The target was a bacterial HPt domain-containing protein: MPDEQEPVLNKQAALELCDDDEELFLEIVVAYLEDAIEHSRQLLFALEAGDAHEVEERAHALKGASANICAGPVREAALQLERAGRNKDLSQTPQLYKVFKKEFERLLEYLKSLPPPSEGG

The starting binder was a nanobody, numbered sequentially along its chain: QVQLVESGGGLVQPGGSLRLSCAASGFNFEGHAMTWVRQAPGKGPEWIAVIVGDVPLPRTDSTKGRFTISRDNAKNTLYLQMTSLKPEDTALYYCAKDNGLRGGFDYRGPGTQVTVSS

Backbone model:
Amino acid sequence: MPDEQEPVLNKQAALELCDDDEELFLEIVVAYLEDAIEHSRQLLFALEAGDAHEVEERAHALKGASANICAGPVREAALQLERAGRNKDLSQTPQLYKVFKKEFERLLEYLKSLPPPSEGG
Amino acid sequence: QVQLVESGGGLVQPGGSLRLSCAASGFNFEGHAMTWVRQAPGKGPEWIAVIVGDVPLPRTDSTKGRFTISRDNAKNTLYLQMTSLKPEDTALYYCAKDNGLRGGFDYRGPGTQVTVSS
């Protein structure tokens, strides 16, 4: 059993990709949210329709976007949904989606708590 | 065509409250990040906060805890609730459709004046 929960977002790694530019990091977070919120809506629609191909496509997009900002837990939950869609087996997707939704909401709460960027002056 | 129209500004005493509104049309309001910006005379723009979906992200410390950004997607309206107003909050307040990475604003409203004075 895991002894500790993986961080919802590896902020140090994400900031290093931005050369420690906090303004750029915030802009990347905004872009991520625009993509991820829309893909999450499309993913739910695909799950309700039983459309395995769309489940794979939307989950693949969420996995990639989450990897780009170092949001490991959401990326992993999206990967499991992508595999279910790829395998055309949606029997476990209600459970997989609950995990995804939980991790996505945890990420959203973390992002809401971020301090404003430091600008100096 | 994109239109943003602010309202709700005015003259208010220190310690007072105002709620600004921004009516949006001509684009997919729900799917886009929206921001409030203010500009005081002789100063550059100050980004106050951005909201993406229902996720607010503050962008400045000076209004933290006093100003709240929100939106009503059914009415295509963005809001800024301001409390504990100070004379230094005096500025032209405008909403903008956020351009994303490193961008300014392609689209913004004409703004609504807020004046905090005793």

All structures and binding outcomes described here were predicted by computation, and none was measured.

With L57F+D98G, the first design was predicted to bind the target less avidly than the starting sequence, which remained the parent. In the binder's CDR2, L57 had rested against target L26 and L111, and the larger phenylalanine also reached V29, V30 and L33. In CDR3, D98 had made no stable contact, and its replacement only grazed target E34. Binder P56 lost its contact with target K112. The ring looked well suited to its hydrophobic surroundings, so the contacts did not readily explain the decline.

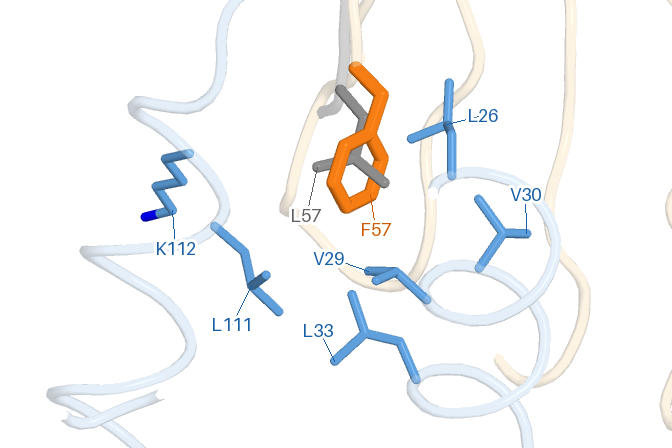
L57F is shown among target L26, V29, V30, L33 and L111, with the old side chain gray, the new one orange and target residues blue. Here and below, any dashes link polar atoms that lie close in one sampled model; the text goes by what most predictions agree on, which may be fewer bonds.

Versus the parent sequence, the V52T+L101V design was probably a much weaker binder, and it was set aside. V52 in CDR2 had sat against target V30, L33 and E34, and L101 in CDR3 against target E27. No reliable complex emerged for the variant. Threonine may have brought a hydroxyl into a largely nonpolar contact, or the shorter valine may have fallen short of E27.

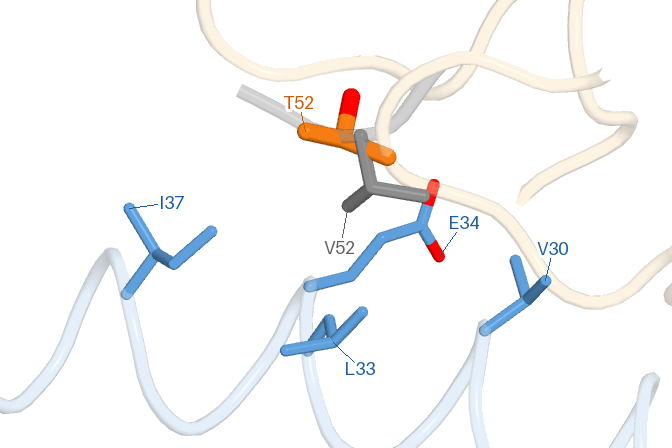
V52T is laid onto the parent's pose beside target V30, L33, E34 and I37.

Once V52Y+P58L was engineered into the binder, the target was expected to find it a far looser partner, and neither mutation was kept. The design could not be placed with confidence. Tyrosine was perhaps too bulky for the valine's site at target V30, L33 and E34, while leucine replaced a rigid CDR2 proline that had leaned on target P116.

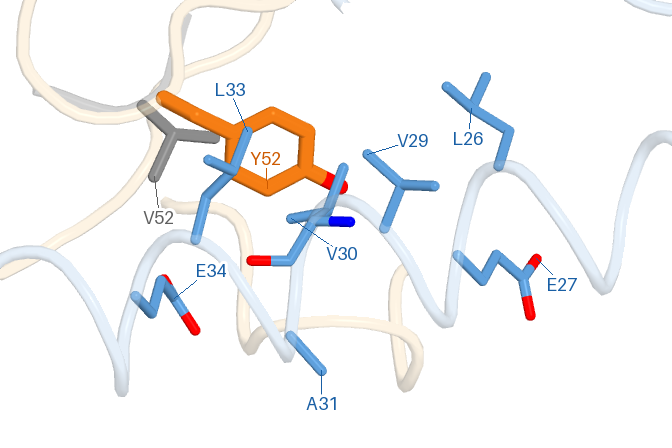
V52Y is superimposed on the parent's pose near target V30, L33 and E34.

Here G53K+R102W sharply lowered predicted binding, leaving the parent sequence in place. G53 in CDR2 had lain just within reach of target I37, possibly with little room for a side chain. R102 in CDR3 had formed a salt bridge with target D21 and a backbone hydrogen bond to E27. Tryptophan could not supply that positive charge, although without a dependable pose the cause stayed uncertain.

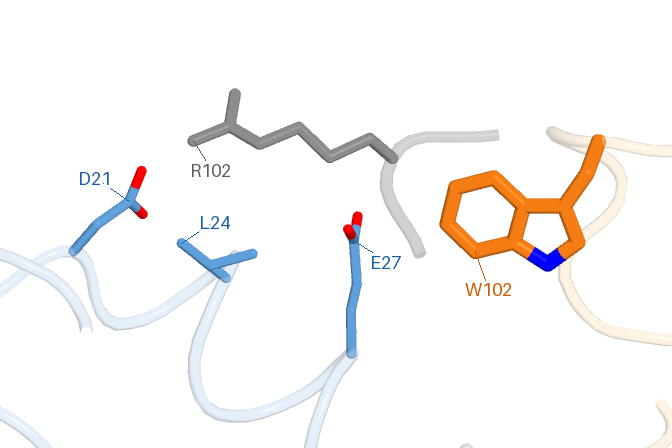
R102W is overlaid on the parent's pose with target D21, L24 and E27.

As far as binding the target went, P58Y+G100T was predicted to be beneficial, and this design became the parent sequence. Binder Y58 exchanged the proline's packing against target P116 for glancing contacts with L26, P116 and P117. In CDR3, G100 had brushed target E27, whereas T100 had no steady partner. The gains lay elsewhere: binder W47, T60 and L101 met target L26, E119 and V30, respectively. That adjustment may have outweighed the loss of binder A33's backbone hydrogen bond to target E34 and of the contacts of binder V52 and P56 with target V30 and K112.

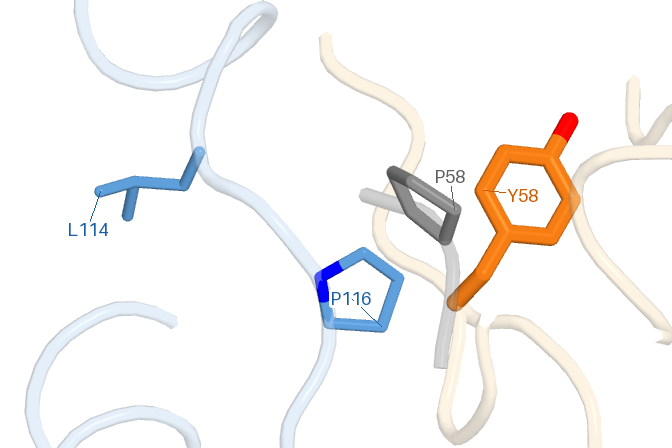
P58Y is shown beside target L114 and P116.

Y58F+R59N on the binder sent modelled binding far below that of the parent sequence, which was retained. The pose shifted as F58, lacking the tyrosine hydroxyl, settled against target L26, V29, V30 and L114. Its CDR2 neighbor R59 had skimmed target E23, P116 and P117, but asparagine reached only P116. Binder L57 took over target L33 and L111 from binder V55, and binder W47 left target L26. Closer packing at one position, even with binder R102 bridging to target D21 again, evidently did not make a better interface.

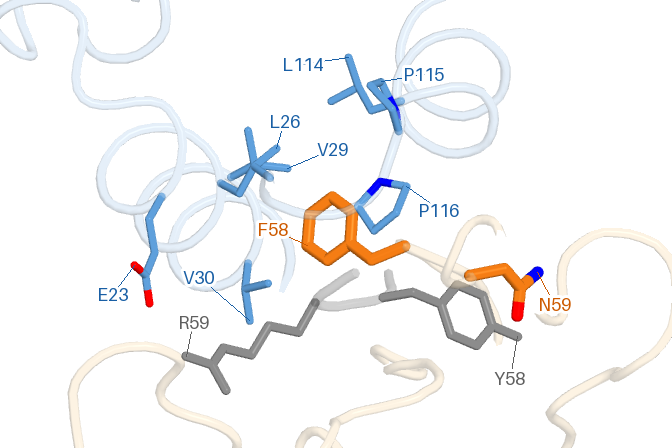
Y58F+R59N is shown with target E23, L26, V29, V30, L114 and P116.

With V55Y+Y58V, the binder was expected to bind far less avidly, and the design was dropped. V55 in CDR2 had nestled among target L33, L108, L111 and K112, a site that plausibly suited a compact hydrophobic group better than a tyrosine. The second mutation removed the binder ring lying near target L26, P116 and P117. No trustworthy pose was available to separate these effects.

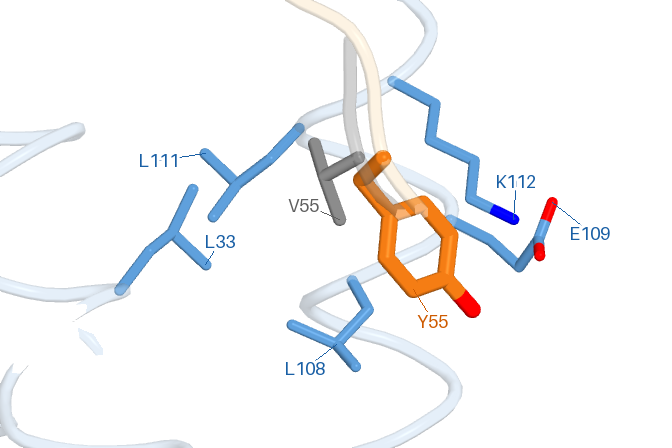
V55Y is laid onto the parent's pose among target L33, L108, L111 and K112.

Compared with the parent sequence, D54G+N99D was predicted to be much the weaker binder and was not carried forward. D54 in CDR2 had only grazed target K112, while N99 in CDR3 had lain against target V30. The variant had no well-defined binding mode. A new negative charge near V30 and the target's acidic E27 and E34 may have been unfavorable, and glycine may have loosened CDR2.

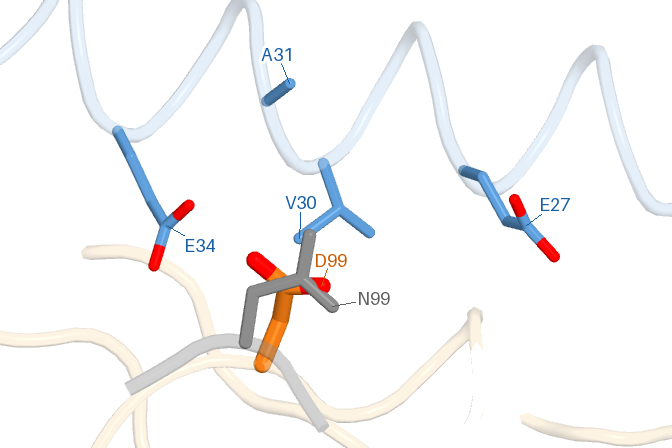
N99D is superimposed on the parent's pose near target E27, V30, A31 and E34.

With L101I+R102G built into the binder, the target was predicted to find it a far looser partner, so the parent sequence stood. Binder L101 had contacted target E27 and V30, and R102 had lightly touched E27. No convincing complex was found. Branching closer to the backbone at position 101, together with a flexible, uncharged glycine at 102, could have altered how CDR3 met this acidic helix.

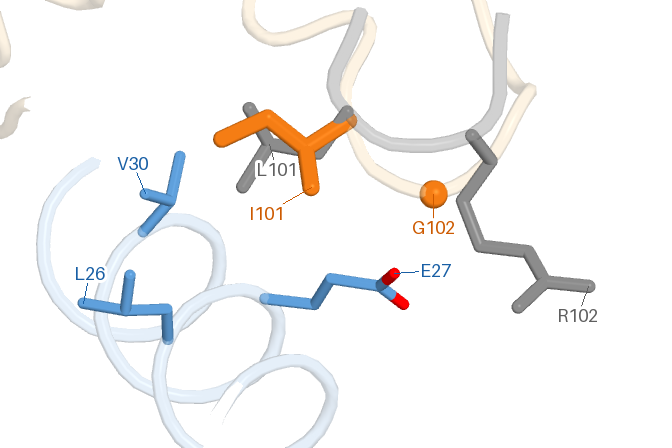
L101I+R102G is overlaid on the parent's pose with target L26, E27 and V30.

Here V52K+D54W greatly lowered computed binding and was discarded. Lysine put a charge where binder V52 had fitted against target L33 and E34, and tryptophan replaced a small acid near target K112. The prediction gave no secure pose, suggesting that any attraction between the new lysine and E34 was insufficient to offset the added bulk and lost fit.

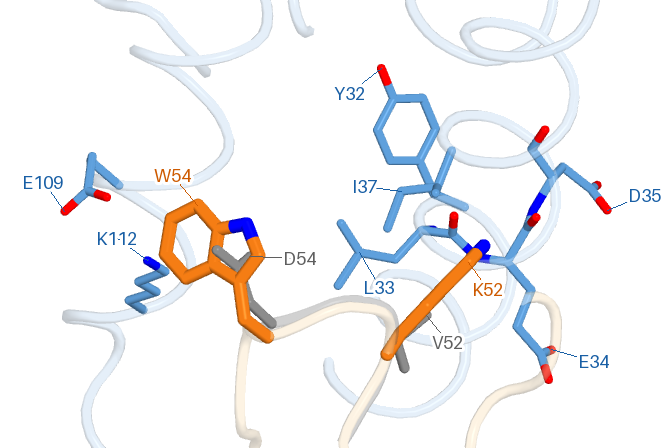
V52K+D54W is laid onto the parent's pose near target L33, E34, I37 and K112.

For binding to the target, L57F+D106E was computed to be beneficial, and it became the new parent sequence. Binder L57 had reached only target L26, whereas F57 spanned L26, V29, V30, L33 and L111. Position 106 in CDR3 made no lasting contact as either acid. Binder A33 regained its backbone hydrogen bond to target E34, binder W47 hydrogen-bonded to target E23, and target V30 gained binder V52 while losing L101. Fuller coverage of the hydrophobic patch was the likely advantage, though the mutations were not tested apart. L57F had made the same contacts in the first design, so its value apparently depended on the surrounding sequence.

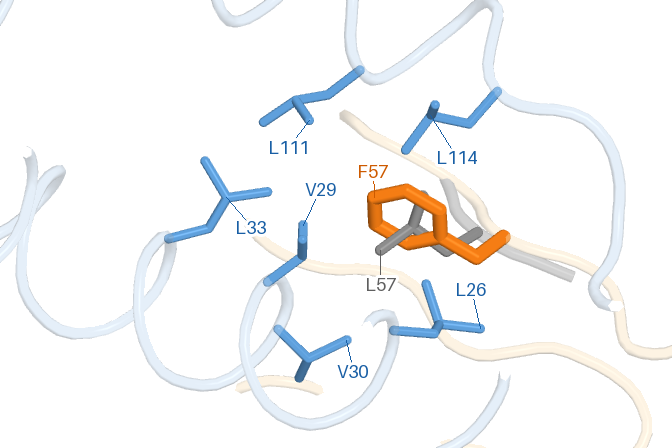
L57F is shown among target L26, V29, V30, L33, L111 and L114.

G53E+R102T on the binder brought predicted binding far down from the parent sequence and was not adopted. Binder R102 had by now formed salt bridges with target D21 and E27 and lain along E23 and L24. Threonine offered neither its reach nor its charge, and glutamate added bulk at binder position 53, near target I37. As with G53K+R102W, no reliable pose resulted, and either position could have been responsible.

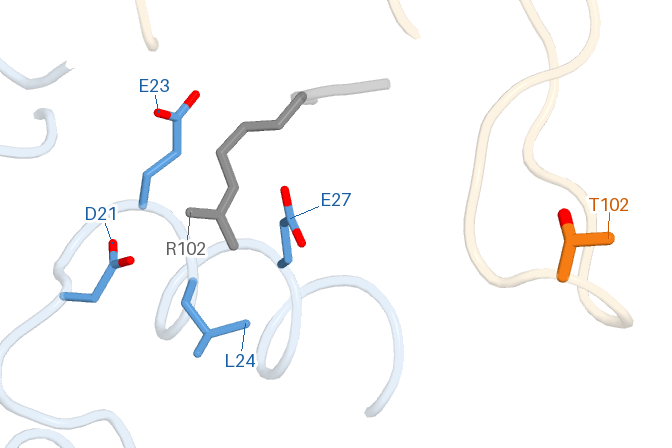
R102T is superimposed on the parent's pose with target D21, E23, L24 and E27.

With G31L+F57Y, the binder was predicted to hold the target far less avidly, and the parent sequence was kept. G31 in CDR1 had only brushed target E34, but binder F57 had been surrounded by target L26, V29, V30, L33 and L111. Burying a tyrosine hydroxyl among those nonpolar side chains would probably have been costly. The pose was unresolved, however, and the added leucine may also have interfered.

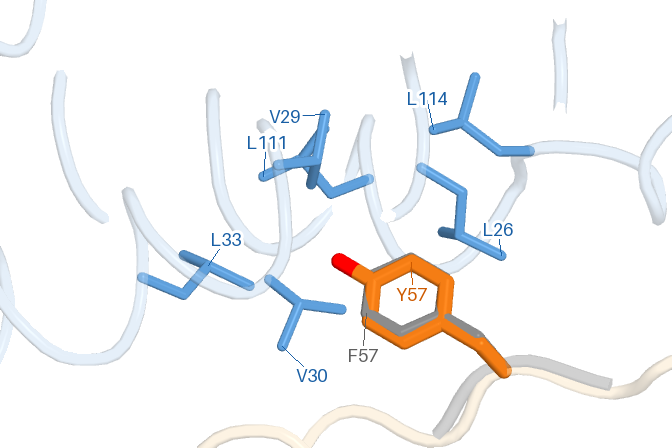
F57Y is overlaid on the parent's pose among target L26, V29, V30, L33 and L111.

Against the parent sequence, V52Y+L101V was modelled as by far the weaker binder and was rejected. Binder V52 had contacted target V30, L33 and E34, and binder L101 had contacted target L26 and E27. As in the earlier designs carrying either mutation, no credible complex appeared. Crowding at position 52 and lost reach at 101 both remained plausible.

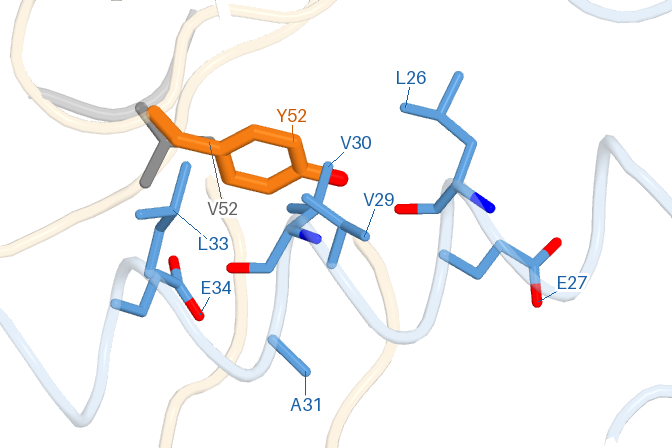
V52Y is laid onto the parent's pose beside target V29, V30, L33 and E34.

When D98G+N99F was engineered into the binder, the target was expected to find it a tighter partner, and the design became the parent sequence. Neither original residue had held a steady contact in the preceding parent. G98 still made none, but F99 lay against target L26, E27 and V30, extending the nonpolar interface. Binder T100 gained a hydrogen bond to target E27, binder R59 a backbone-to-backbone hydrogen bond with target S118, and binder W47 a contact with target P117. In exchange, binder L101 left target L26, and binder R102 lost target L24 and the D21 salt bridge. The new ring was a likely contributor, perhaps helped by a more flexible backbone at G98.

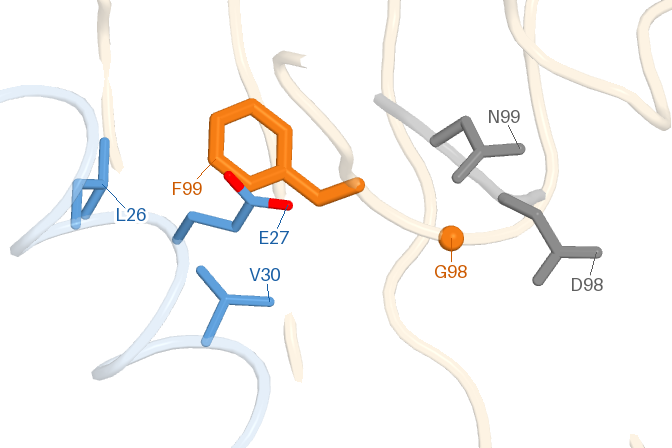
D98G+N99F is shown with target L26, E27 and V30, with the old binder laid onto the new pose.

Here F57L+F99N lowered predicted binding, so both phenylalanines were retained. Binder F57 had covered target L26, V30, L33 and L111, of which leucine kept only L26. At binder position 99, asparagine kept target V30 but lost L26 and E27. The backbone hydrogen bonds of binder A33 and R59 also disappeared. New contacts from binder V55 to target L108 and from binder K64 to the backbone of target L114 apparently did not compensate, supporting the joint value of the rings.

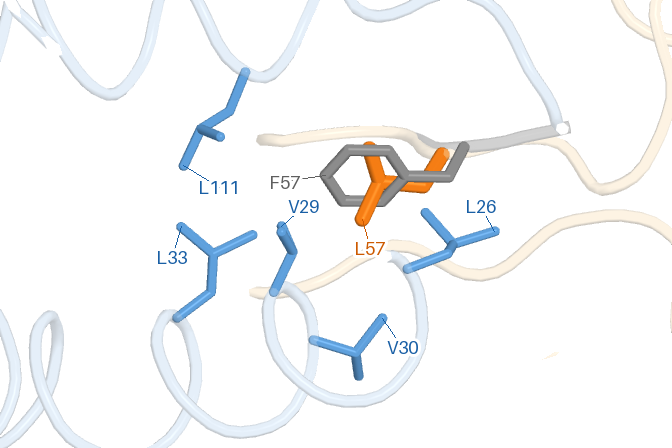
F57L is shown among target L26, V29, V30, L33 and L111.

In terms of predicted binding, G31K+V55E was strongly detrimental and went no further. Binder K31 formed a salt bridge with target E38 but also approached the like charge of R41. Binder E55 paired with target K112 while giving up the valine's contact with L33. Binder F57 lost target V30, and the contacts with target P117 and S118 made by binder W47 and R59 went too. The new salt bridges seemed a poor exchange for hydrophobic packing.

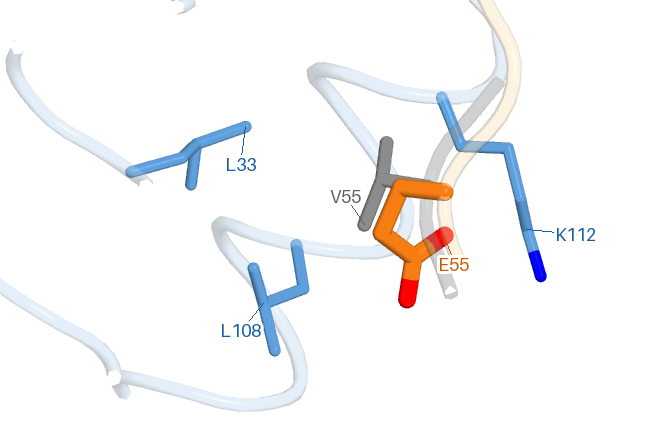
V55E is shown beside target L33, L108 and K112.

H32Y+F57V on the binder left computed binding far below that of the parent sequence, which stayed in place. The nanobody adopted a different pose. H32 in CDR1 had skimmed target E34, but Y32 lay against target H60 and G64, and binder V57 met target E27 instead of the hydrophobic patch. Valine may have been too small to anchor the original arrangement, or tyrosine may have favored another.

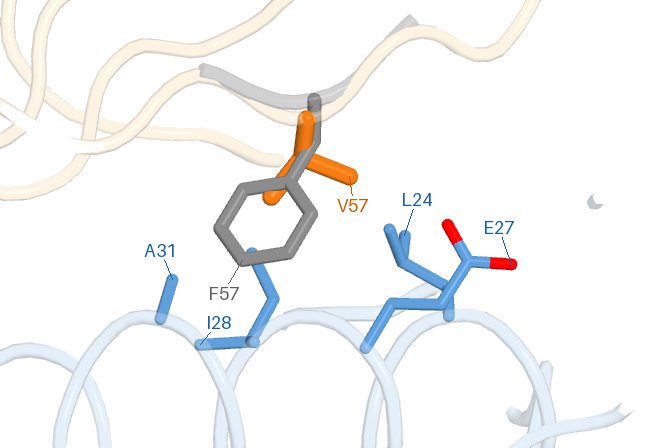
F57V is shown near target L24, E27, I28 and A31, with the old binder laid onto the new pose.

With T100G+L101S, the binder was predicted to bind about as before, and the parent sequence was not replaced. Glycine gave up the hydrogen bond from binder T100 to target E27, but S101 supplied one to the same residue while keeping the leucine's contact with target E23. Binder T60 gained target E119, and binder R59 lost its backbone bond to target S118. One hydroxyl appeared to stand in for another at this polar edge.

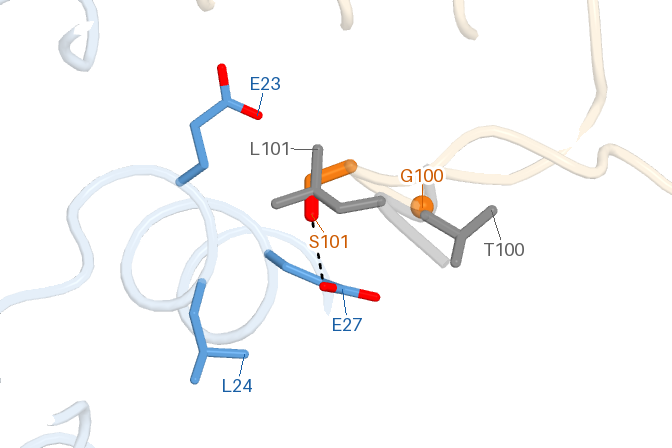
T100G+L101S is shown with target E23, L24 and E27.

The best design overall therefore carried L57F+P58Y+D98G+N99F+G100T+D106E. It had a confidently modelled interface and was predicted to bind far better than the starting nanobody.

Its sequence was: QVQLVESGGGLVQPGGSLRLSCAASGFNFEGHAMTWVRQAPGKGPEWIAVIVGDVPFYRTDSTKGRFTISRDNAKNTLYLQMTSLKPEDTALYYCAKGFTLRGGFEYRGPGTQVTVSS

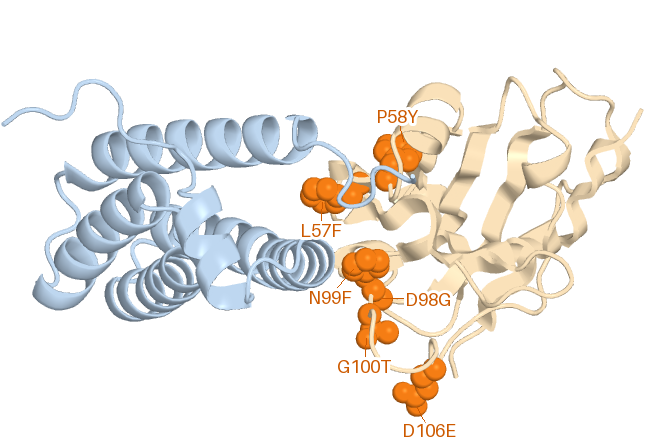
The final complex is shown with the target pale blue, the binder pale orange and the side chains that differ from the start as orange spheres.

The predictions favored a binder that covered the target's hydrophobic helical surface at L26, V30, L33 and L111. Phenylalanines at binder positions 57 and 99 served this purpose, alongside compact valines at 50, 52 and 55 and the framework residue W47. Polar contacts surrounded that core: binder A33 made a backbone hydrogen bond to target E34, binder R59 paired with target E23 and the backbone of S118, and a hydroxyl-bearing residue at binder position 100 or 101 could engage target E27. Framework D61 and K64 rested against target P116, and tyrosine was retained at binder position 58, though its contacts did not explain its role.

The predictions disfavored designs with polar or bulky replacements at binder positions 52 and 55, a smaller or hydroxyl-bearing residue in place of F57, large side chains at G31 or G53, or the loss of R102. Because mutations always came in pairs, these preferences for single positions remained inferences. Overall, predicted binding tended to improve when nonpolar coverage grew within the existing pose, and it fell when that coverage was traded for new salt bridges.